Researcher: The target is a bacterial glycosyltransferase family 2 protein: MAAVAAAQLLDPAGHAQPCAWQLPGVRASLAGALFLHRRFVVQSGGALTRRVGWAQSSAMFVRRSAAREIGYLDPDFFVYSDETDFCKRLGDAGFHTLYVPMARAIHHEQLSTDRSAGAHRVVEFHRNRDLYMRKHHGPVAAALVRGLTALSYLPRALAALMLSGHDPRWYLLHARKALLPRGEGLREPAGG

The starting nanobody, numbered sequentially, is: QVQLQESGGGLVQPGGSLRLSCAASGSTFSESLVGWYRQAPGKQREPVAISSPDGTTQYAEPVKGRFTISRDNAQNKVYLQMNSLKPEDTAVYYCWLFDYDPAAFSWGQGTQVTVSS

Structure prediction before any mutation:
């Protein structure tokens, strides 16, 4: 039973953007570490309605009865992975997420939030990725994904040493936080 | 198969209003995703508005604040209230519907809206 219809997102110029993907896992992380993400992980594209892992929230149109059955979004996620977790839980309950390319929506804006929060975004992203893996696949799979994700950033850091205009420290920050996703993210710490 | 019939198009002056209507048959309409596309002469079809069964709506940026999608589940109709119309809104407007189970996408034949002095 389908519970999510994922529209094809368009930029303001009318060009299709990636908007649906395979669910995170060891295989998806391996594809990413081998730089095959667009071939094996991106699932939006083509003309036919089909089952996908998860979709960006601005593309998602959810049957309320299915959302109610699984308890809506998990608030332990912040900014990242909340819709991924939602689609995973829908699948576990026997529902499907469908990419519906005939339904189209314009992606209005990336509210590019505070750019001074760049390192905090890296922490938040990797923390939520790790939370997803621990929640849905357990600590061994989460550790494998941390390792694979960290390894995927090392070639980028090396390439950045050889290319002007790239900062290898940014990619090393990603690698470090992928491996050990700790520190201050985007949520303000509570006082005291 | 779901059948969709649009109505309410016509000629209107800039700044005017129109209300488009779309009647659906053969569907569990109250559980369906519905929306509107438009296609202007010489241009590709573009999204206008979407209404989900839970009341969530989404609008394309050029029409935000001017157009309102609404639905009447008792009569199996979806509406598009178009206010403050501009010549750029001139297009054929198509109603569409997506059933979740079984998954099926349906289109209407369209209604012409012309905004001109």
């Amino acid at each position: 039973m389908a519970a999510v219809a994922a529209a094809q997102l368009l930029d303001p110029a009318g060009h299709a953007q990636p908007c649906a993907w395979q669910l995170p896992g060891v295989r998806a992380s391996l594809a990413g570490a081998l730089f095959l993400h667009r071939r094996f992980v991106v699932q939006s594209g083509g003309a036919l309605t089909r089952r996908v892992g998860w979709a960006q929230s601005s593309a998602m149109f959810v049957r309320r009865s299915a959302a109610r059955e699984i308890g809506y979004l998990d608030p332990d996620f912040f900014v990242y992975s909340d819709e991924t977790d939602f689609c995973k839980r829908l699948g576990d309950a026997g529902f499907h997420t469908l990419y519906v390319p005939m339904a189209r929506a314009i992606h209005h804006e990336q509210l590019s939030t505070d750019r001074s929060a760049g390192a905090h975004r890296v922490v938040e992203f990797h923390r939520n990725r790790d939370l997803y893996m621990r929640k849905h696949h357990g600590p061994v799979a989460a550790a494998l994904v941390r390792g694979l994700t960290a390894l995927s950033y090392l070639p980028r850091a090396l390439a950045a040493l050889m290319l002007s205009g790239h900062d290898p420290r940014w990619y090393l920050l990603h690698a470090r936080k992928a491996l050990l996703p700790r520190g201050e993210g985007l949520r303000e710490p509570a006082g005291g | 198969q779901v059948q969709l019939q649009e109505s309410g198009g016509g000629l209107v002056q800039p700044g005017g209003s129109l209300r488009l209507s779309c009647a659906a048959s053969g569907s569990t309409f109250s559980e369906s995703l519905v929306g509107w596309y438009r296609q202007a002469p010489g241009k590709q079809r573009e999204p206008v508005a979407i209404s989900s069964p839970d009341g969530t709506t989404q609008y394309a940026e050029p029409v935000k604040g001017r157009f309102t999608i609404s639905r009447d589940n008792a009569q199996n109709k979806v509406y598009l209230q178009m206010n403050s119309l501009k010549p750029e809104d001139t297009a054929v407007y198509y109603c569409w519907l997506f059933d979740y189970d079984p998954a099926a996408f349906s289109w209407g034949q369209g209604t012409q809206v012309t905004v001109s002095s």

Modeller: All structures and binding effects here are computed predictions, not experimental measurements.

Researcher: What happens with Q58S and Y59V in the binder's CDR2, plus Y100F in CDR3?

Modeller: The mutant is less likely to bind, by the model. In the baseline, binder Gln58 hydrogen-bonds to the backbone of target Ser58, and binder Tyr100 to that of target Phe61, while binder Tyr59 only grazes target His108. Shortening the glutamine and removing the Tyr100 hydroxyl may cost those bonds, but the mutant's placement is too uncertain to tell.

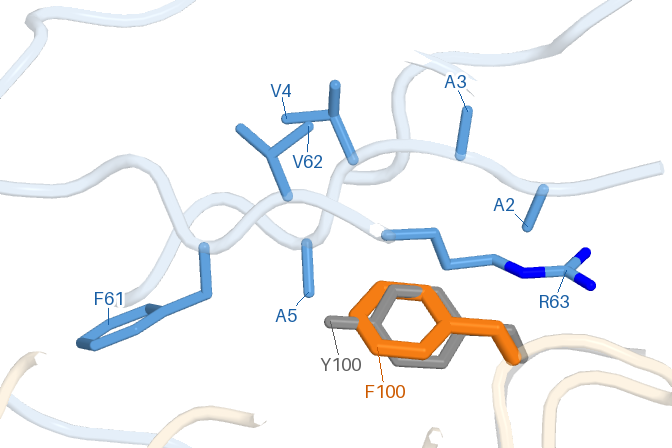
Y100F near target Ala2 to Ala5 and Phe61 to Arg63, with the old side chain gray, the new one orange and target residues blue. Each close-up shows one of several predicted models, with close polar atoms joined by dashes; the description keeps to bonds found in a majority of the models.

Researcher: And Q58G, Y100W and F105Q?

Modeller: Binding becomes much less likely in the prediction, with no reliable complex. Besides altering binder Gln58 and Tyr100, this replaces Phe105 in CDR3, which rests against target Met102 and Ala103. Polar glutamine may suit that nonpolar patch poorly, though the effects cannot be separated.

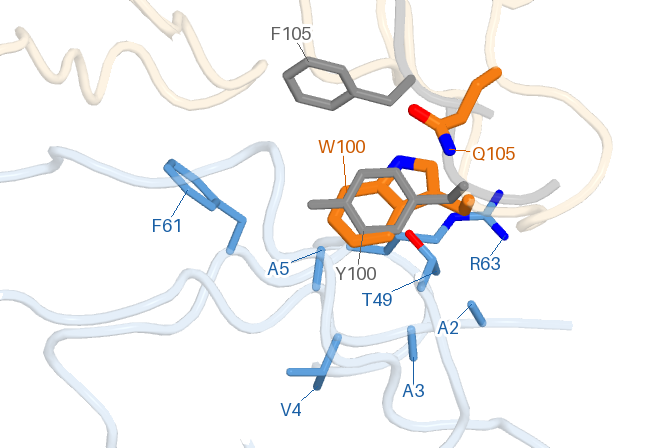
Y100W and F105Q, with target Ala2 to Ala5, Thr49, Phe61 and Arg63.

Researcher: What about E31A and L33M in CDR1, with Y100T?

Modeller: The model finds this mutant far less likely to bind and cannot place it with confidence. Binder Glu31 originally forms a salt bridge with target Arg63, and binder Leu33 touches target Phe61. Alanine has no charge, and threonine probably cannot cover target Ala2 to Ala5 and Arg63 as the tyrosine does.

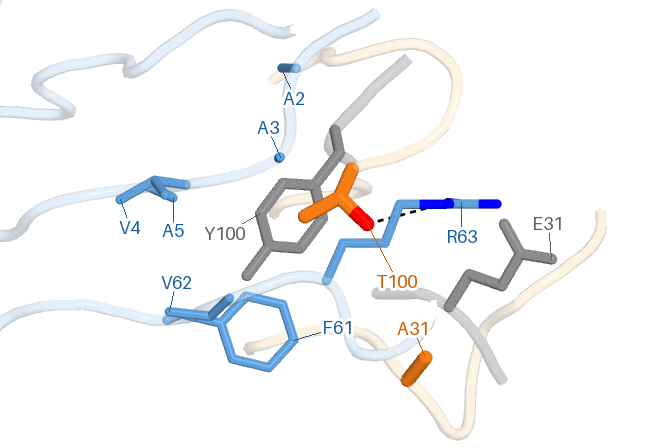
Y100T and E31A, with target Ala2 to Ala5 and Phe61 to Arg63.

Researcher: How do L33K, I50T and F98L fare?

Modeller: They make predicted binding much less likely. Binder Leu33 and Ile50, the latter in CDR2, both lie against target Phe61, while Phe98 in CDR3 meets target Ala5 and Val100. No dependable new contacts emerge, but adding charge and polarity while removing a ring plausibly erodes this hydrophobic surface.

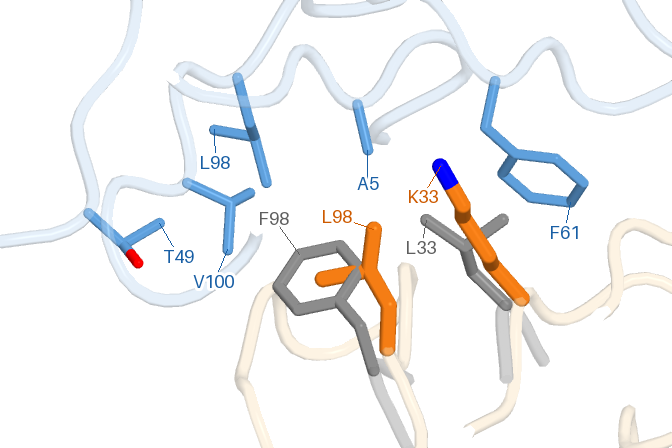
F98L and L33K, with target Ala5, Thr49, Phe61, Leu98 and Val100.

Researcher: What does Y100F do alone?

Modeller: It leaves the design less likely to bind, according to the model. The ring still sits against target Ala2 to Ala5 and Arg63, but the hydrogen bond to the backbone of target Phe61 disappears. Phenylalanine lacks only tyrosine's hydroxyl, so that bond appears to contribute.

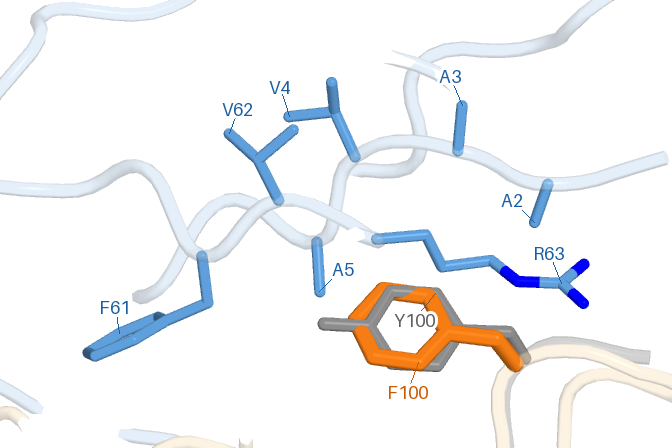
Y100F beside target Ala2 to Ala5 and Phe61 to Arg63.

Researcher: And W96H, at the base of CDR3?

Modeller: By the model, binding is far less likely. Binder Trp96 contacts target Ala103, and the mutant has no trustworthy docked position. The smaller, more polar histidine may leave that nonpolar spot poorly covered.

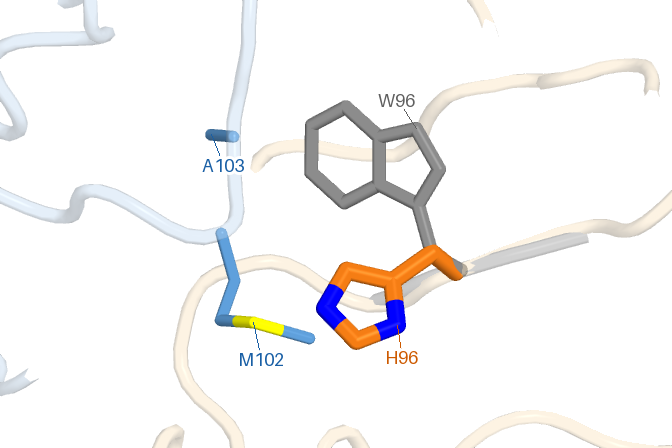
W96H laid onto the earlier design's pose, with target Met102 and Ala103.

Researcher: What about I50Y?

Modeller: This mutant is computed to be much less likely to bind. Binder Ile50 fits against target Phe61, and tyrosine may be too bulky there, although the model settles on no arrangement that could confirm it.

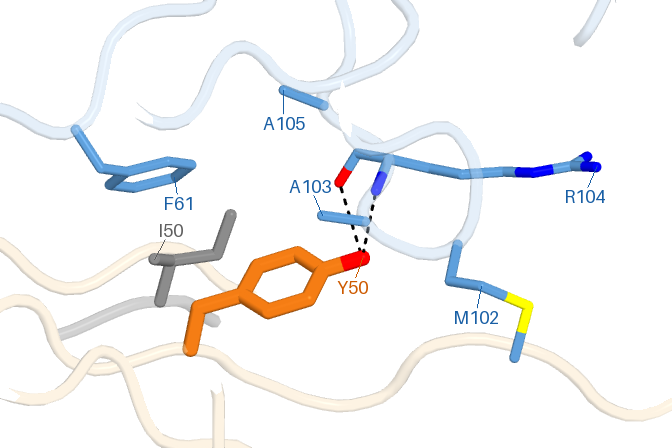
I50Y, with target Phe61 and Met102 to Ala105.

Researcher: What does P102G in CDR3 do?

Modeller: The design is more likely to bind, by the model, and becomes the baseline. Neither proline nor glycine holds a steady contact with the target. In the binder's framework, Tyr37 loses its packing against target Met102 and its bond to the backbone of target Arg104, and Pro47 leaves target Ala105. The contacts do not explain the gain; perhaps glycine lets the loop settle more comfortably.

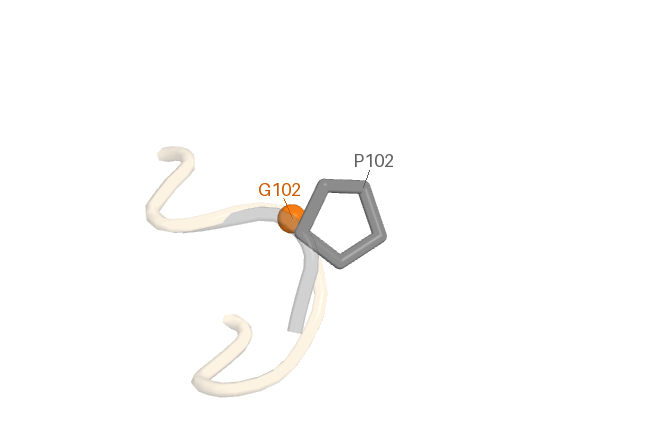
P102G, with no target residue near enough to be drawn.

Researcher: With Gly102 kept, what about L33I, F98A and Y100W?

Modeller: Predicted binding is far less likely, and the complex is unresolved. Alanine removes the ring that meets target Ala5 and Val100, isoleucine branches differently beside target Phe61, and tryptophan lacks the tyrosine hydroxyl. Any of these could contribute.

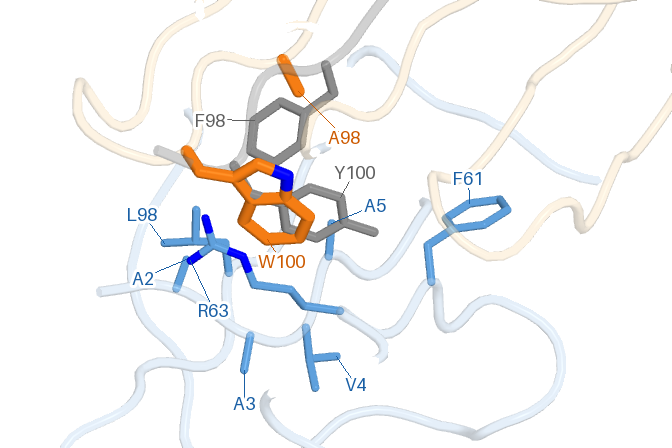
Y100W and F98A, with target Ala2 to Ala5, Phe61, Arg63 and Leu98.

Researcher: And P53E in CDR2?

Modeller: The model rates it less likely to bind. Binder Pro53 only brushes target Val62 and Arg64, whereas glutamate hydrogen-bonds to that arginine's backbone. However, binder Asp54 loses its backbone hydrogen bond to target Arg64, and binder Gln58 its bond to target Ser58. The new bond may come at the expense of the loop's overall fit.

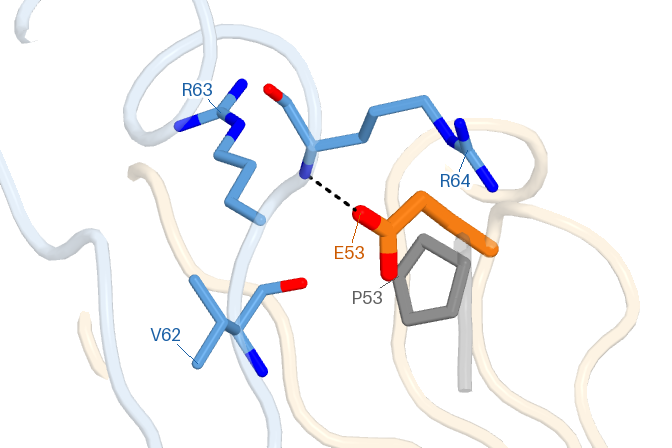
P53E beside target Val62, Arg63 and Arg64.

Researcher: What comes of I50R with A103E and F105L in CDR3?

Modeller: That combination is much less likely to bind in the model, despite new contacts. Binder Arg50 still meets target Phe61, adds target Ala103 and bonds to the backbone of target Arg104. Binder Ala103 only skims target Thr49 and Leu98, but its glutamate replacement forms a salt bridge with target Arg51 and hydrogen bonds with target Met1, Ala2 and His96.

Meanwhile, binder Leu105 keeps target Met102 but loses target Ala103, and binder Pro47 leaves target Leu10 and Arg104. The contacts do not clearly explain so large a drop. Partly burying the new charges may cost more than their bonds repay.

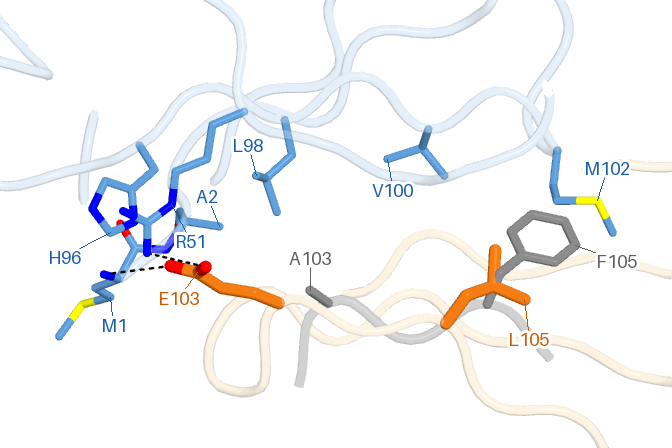
A103E and F105L, with target Met1, Ala2, Arg51, His96, Leu98, Val100 and Met102.

Researcher: How about F105Y?

Modeller: Binding is less likely, the model predicts. The tyrosine stays against target Met102 but loses target Ala103. Contacts also shift elsewhere: binder Ile50 reaches target Ala103, for example, while binder Phe98 leaves target Ala5. The hydroxyl may be awkward in this nonpolar setting.

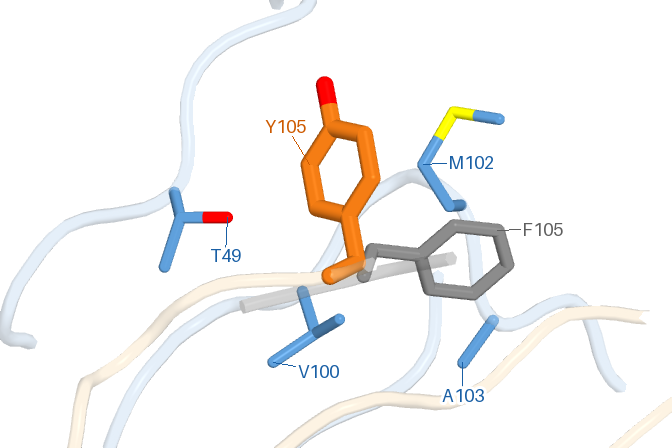
F105Y, with target Thr49, Val100, Met102 and Ala103.

Researcher: And Y100W by itself?

Modeller: It makes the design far less likely to bind, by the model, with no convincing placement. Tryptophan is larger than tyrosine and lacks its hydroxyl, so it probably both fits poorly along target Ala2 to Ala5 and forfeits the bond to target Phe61. That would explain why phenylalanine costs less.

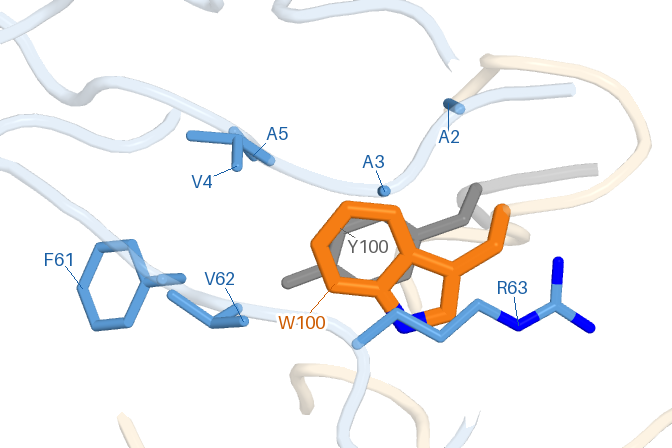
Y100W, with target Ala2 to Ala5 and Phe61 to Arg63.

Researcher: What does S52G in CDR2 do?

Modeller: The model makes this mutant more likely to bind, so it is the new baseline. Binder Ser52 lightly touches target Phe61 and Val62, and glycine grazes only Phe61. Elsewhere, binder Asp54 gains contact with target Val62, and binder Phe98 with target Thr49 and Leu98. Removing the side chain may let the surfaces sit closer.

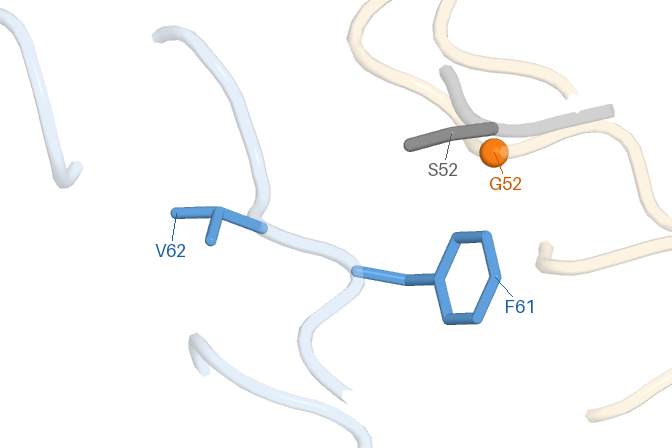
S52G beside target Phe61 and Val62.

Researcher: Keeping both glycines, what about E31P, G55L and Q58Y?

Modeller: Together they make predicted binding more likely, and they are kept. Binder Pro31 leans on target Arg63 in place of the salt bridge. Binder Gly55 in CDR2 just reaches target Arg64, while leucine there has no lasting contact. Binder Tyr58 trades glutamine's contacts with target Ser58 and Phe61 for packing against target Ala105 and a hydrogen bond to the backbone of target Ile106. A ring bearing a hydroxyl plausibly suits that strand, but no single change can take the credit.

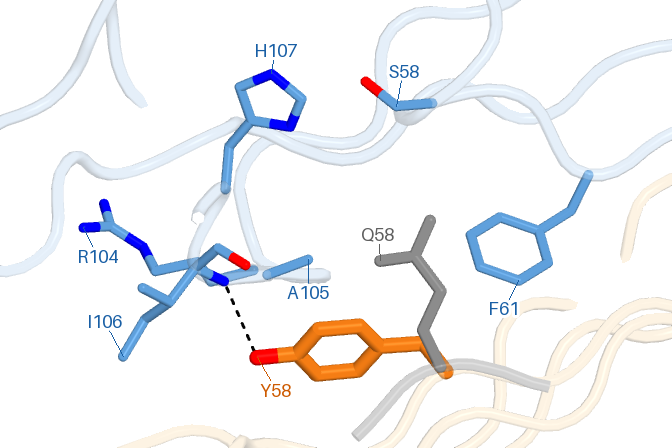
Q58Y, with target Ser58, Phe61 and Arg104 to His107.

Researcher: Which design is best overall?

Modeller: The one carrying E31P, S52G, G55L, Q58Y and P102G. By the model, it is far more likely to bind than the start, though its interface is predicted with only moderate confidence.

Its sequence is: QVQLQESGGGLVQPGGSLRLSCAASGSTFSPSLVGWYRQAPGKQREPVAISGPDLTTYYAEPVKGRFTISRDNAQNKVYLQMNSLKPEDTAVYYCWLFDYDGAAFSWGQGTQVTVSS

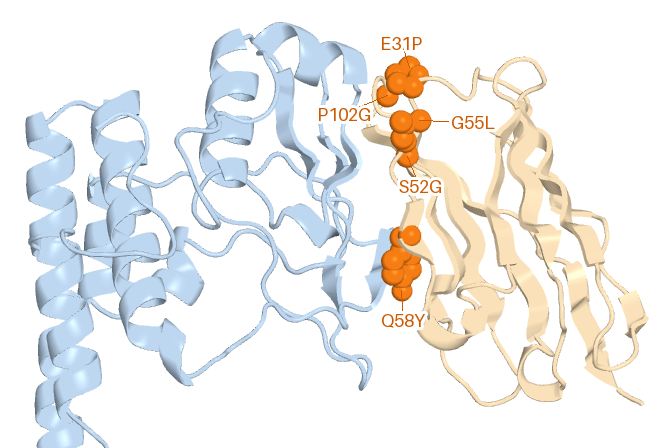
The whole final complex, with the target pale blue, the binder pale orange and side chains that differ from the start as orange spheres.

Researcher: What does this target want from a binder?

Modeller: The predictions favor hydrophobic cover for its strands, with hydrogen bonds to their backbone. Single changes give the clearest support for tyrosine at binder position 100, bonding to target Phe61, and isoleucine at 50, against the same residue. They also favor the large ring of binder Trp96 on target Ala103 and the nonpolar ring of binder Phe105 on target Met102 and Ala103.

Evidence for the binder's aliphatic Leu33 and aromatic Phe98 and Tyr58 comes only from combined changes, while its framework Tyr37, Pro47 and Trp107 make contacts but are untested. Glycine is favored at binder positions 52 and 102. The salt bridge from binder Glu31 appears dispensable, with binder Asp101 pairing with target Arg63 in the final design.

The predictions argue against swapping binder Trp96 for histidine, Tyr100 for phenylalanine or tryptophan, Phe105 for tyrosine or Pro53 for glutamate, and against bulk at position 50. They also caution against adding charges merely to gain contacts, since new bonds can accompany a design that is less likely to bind.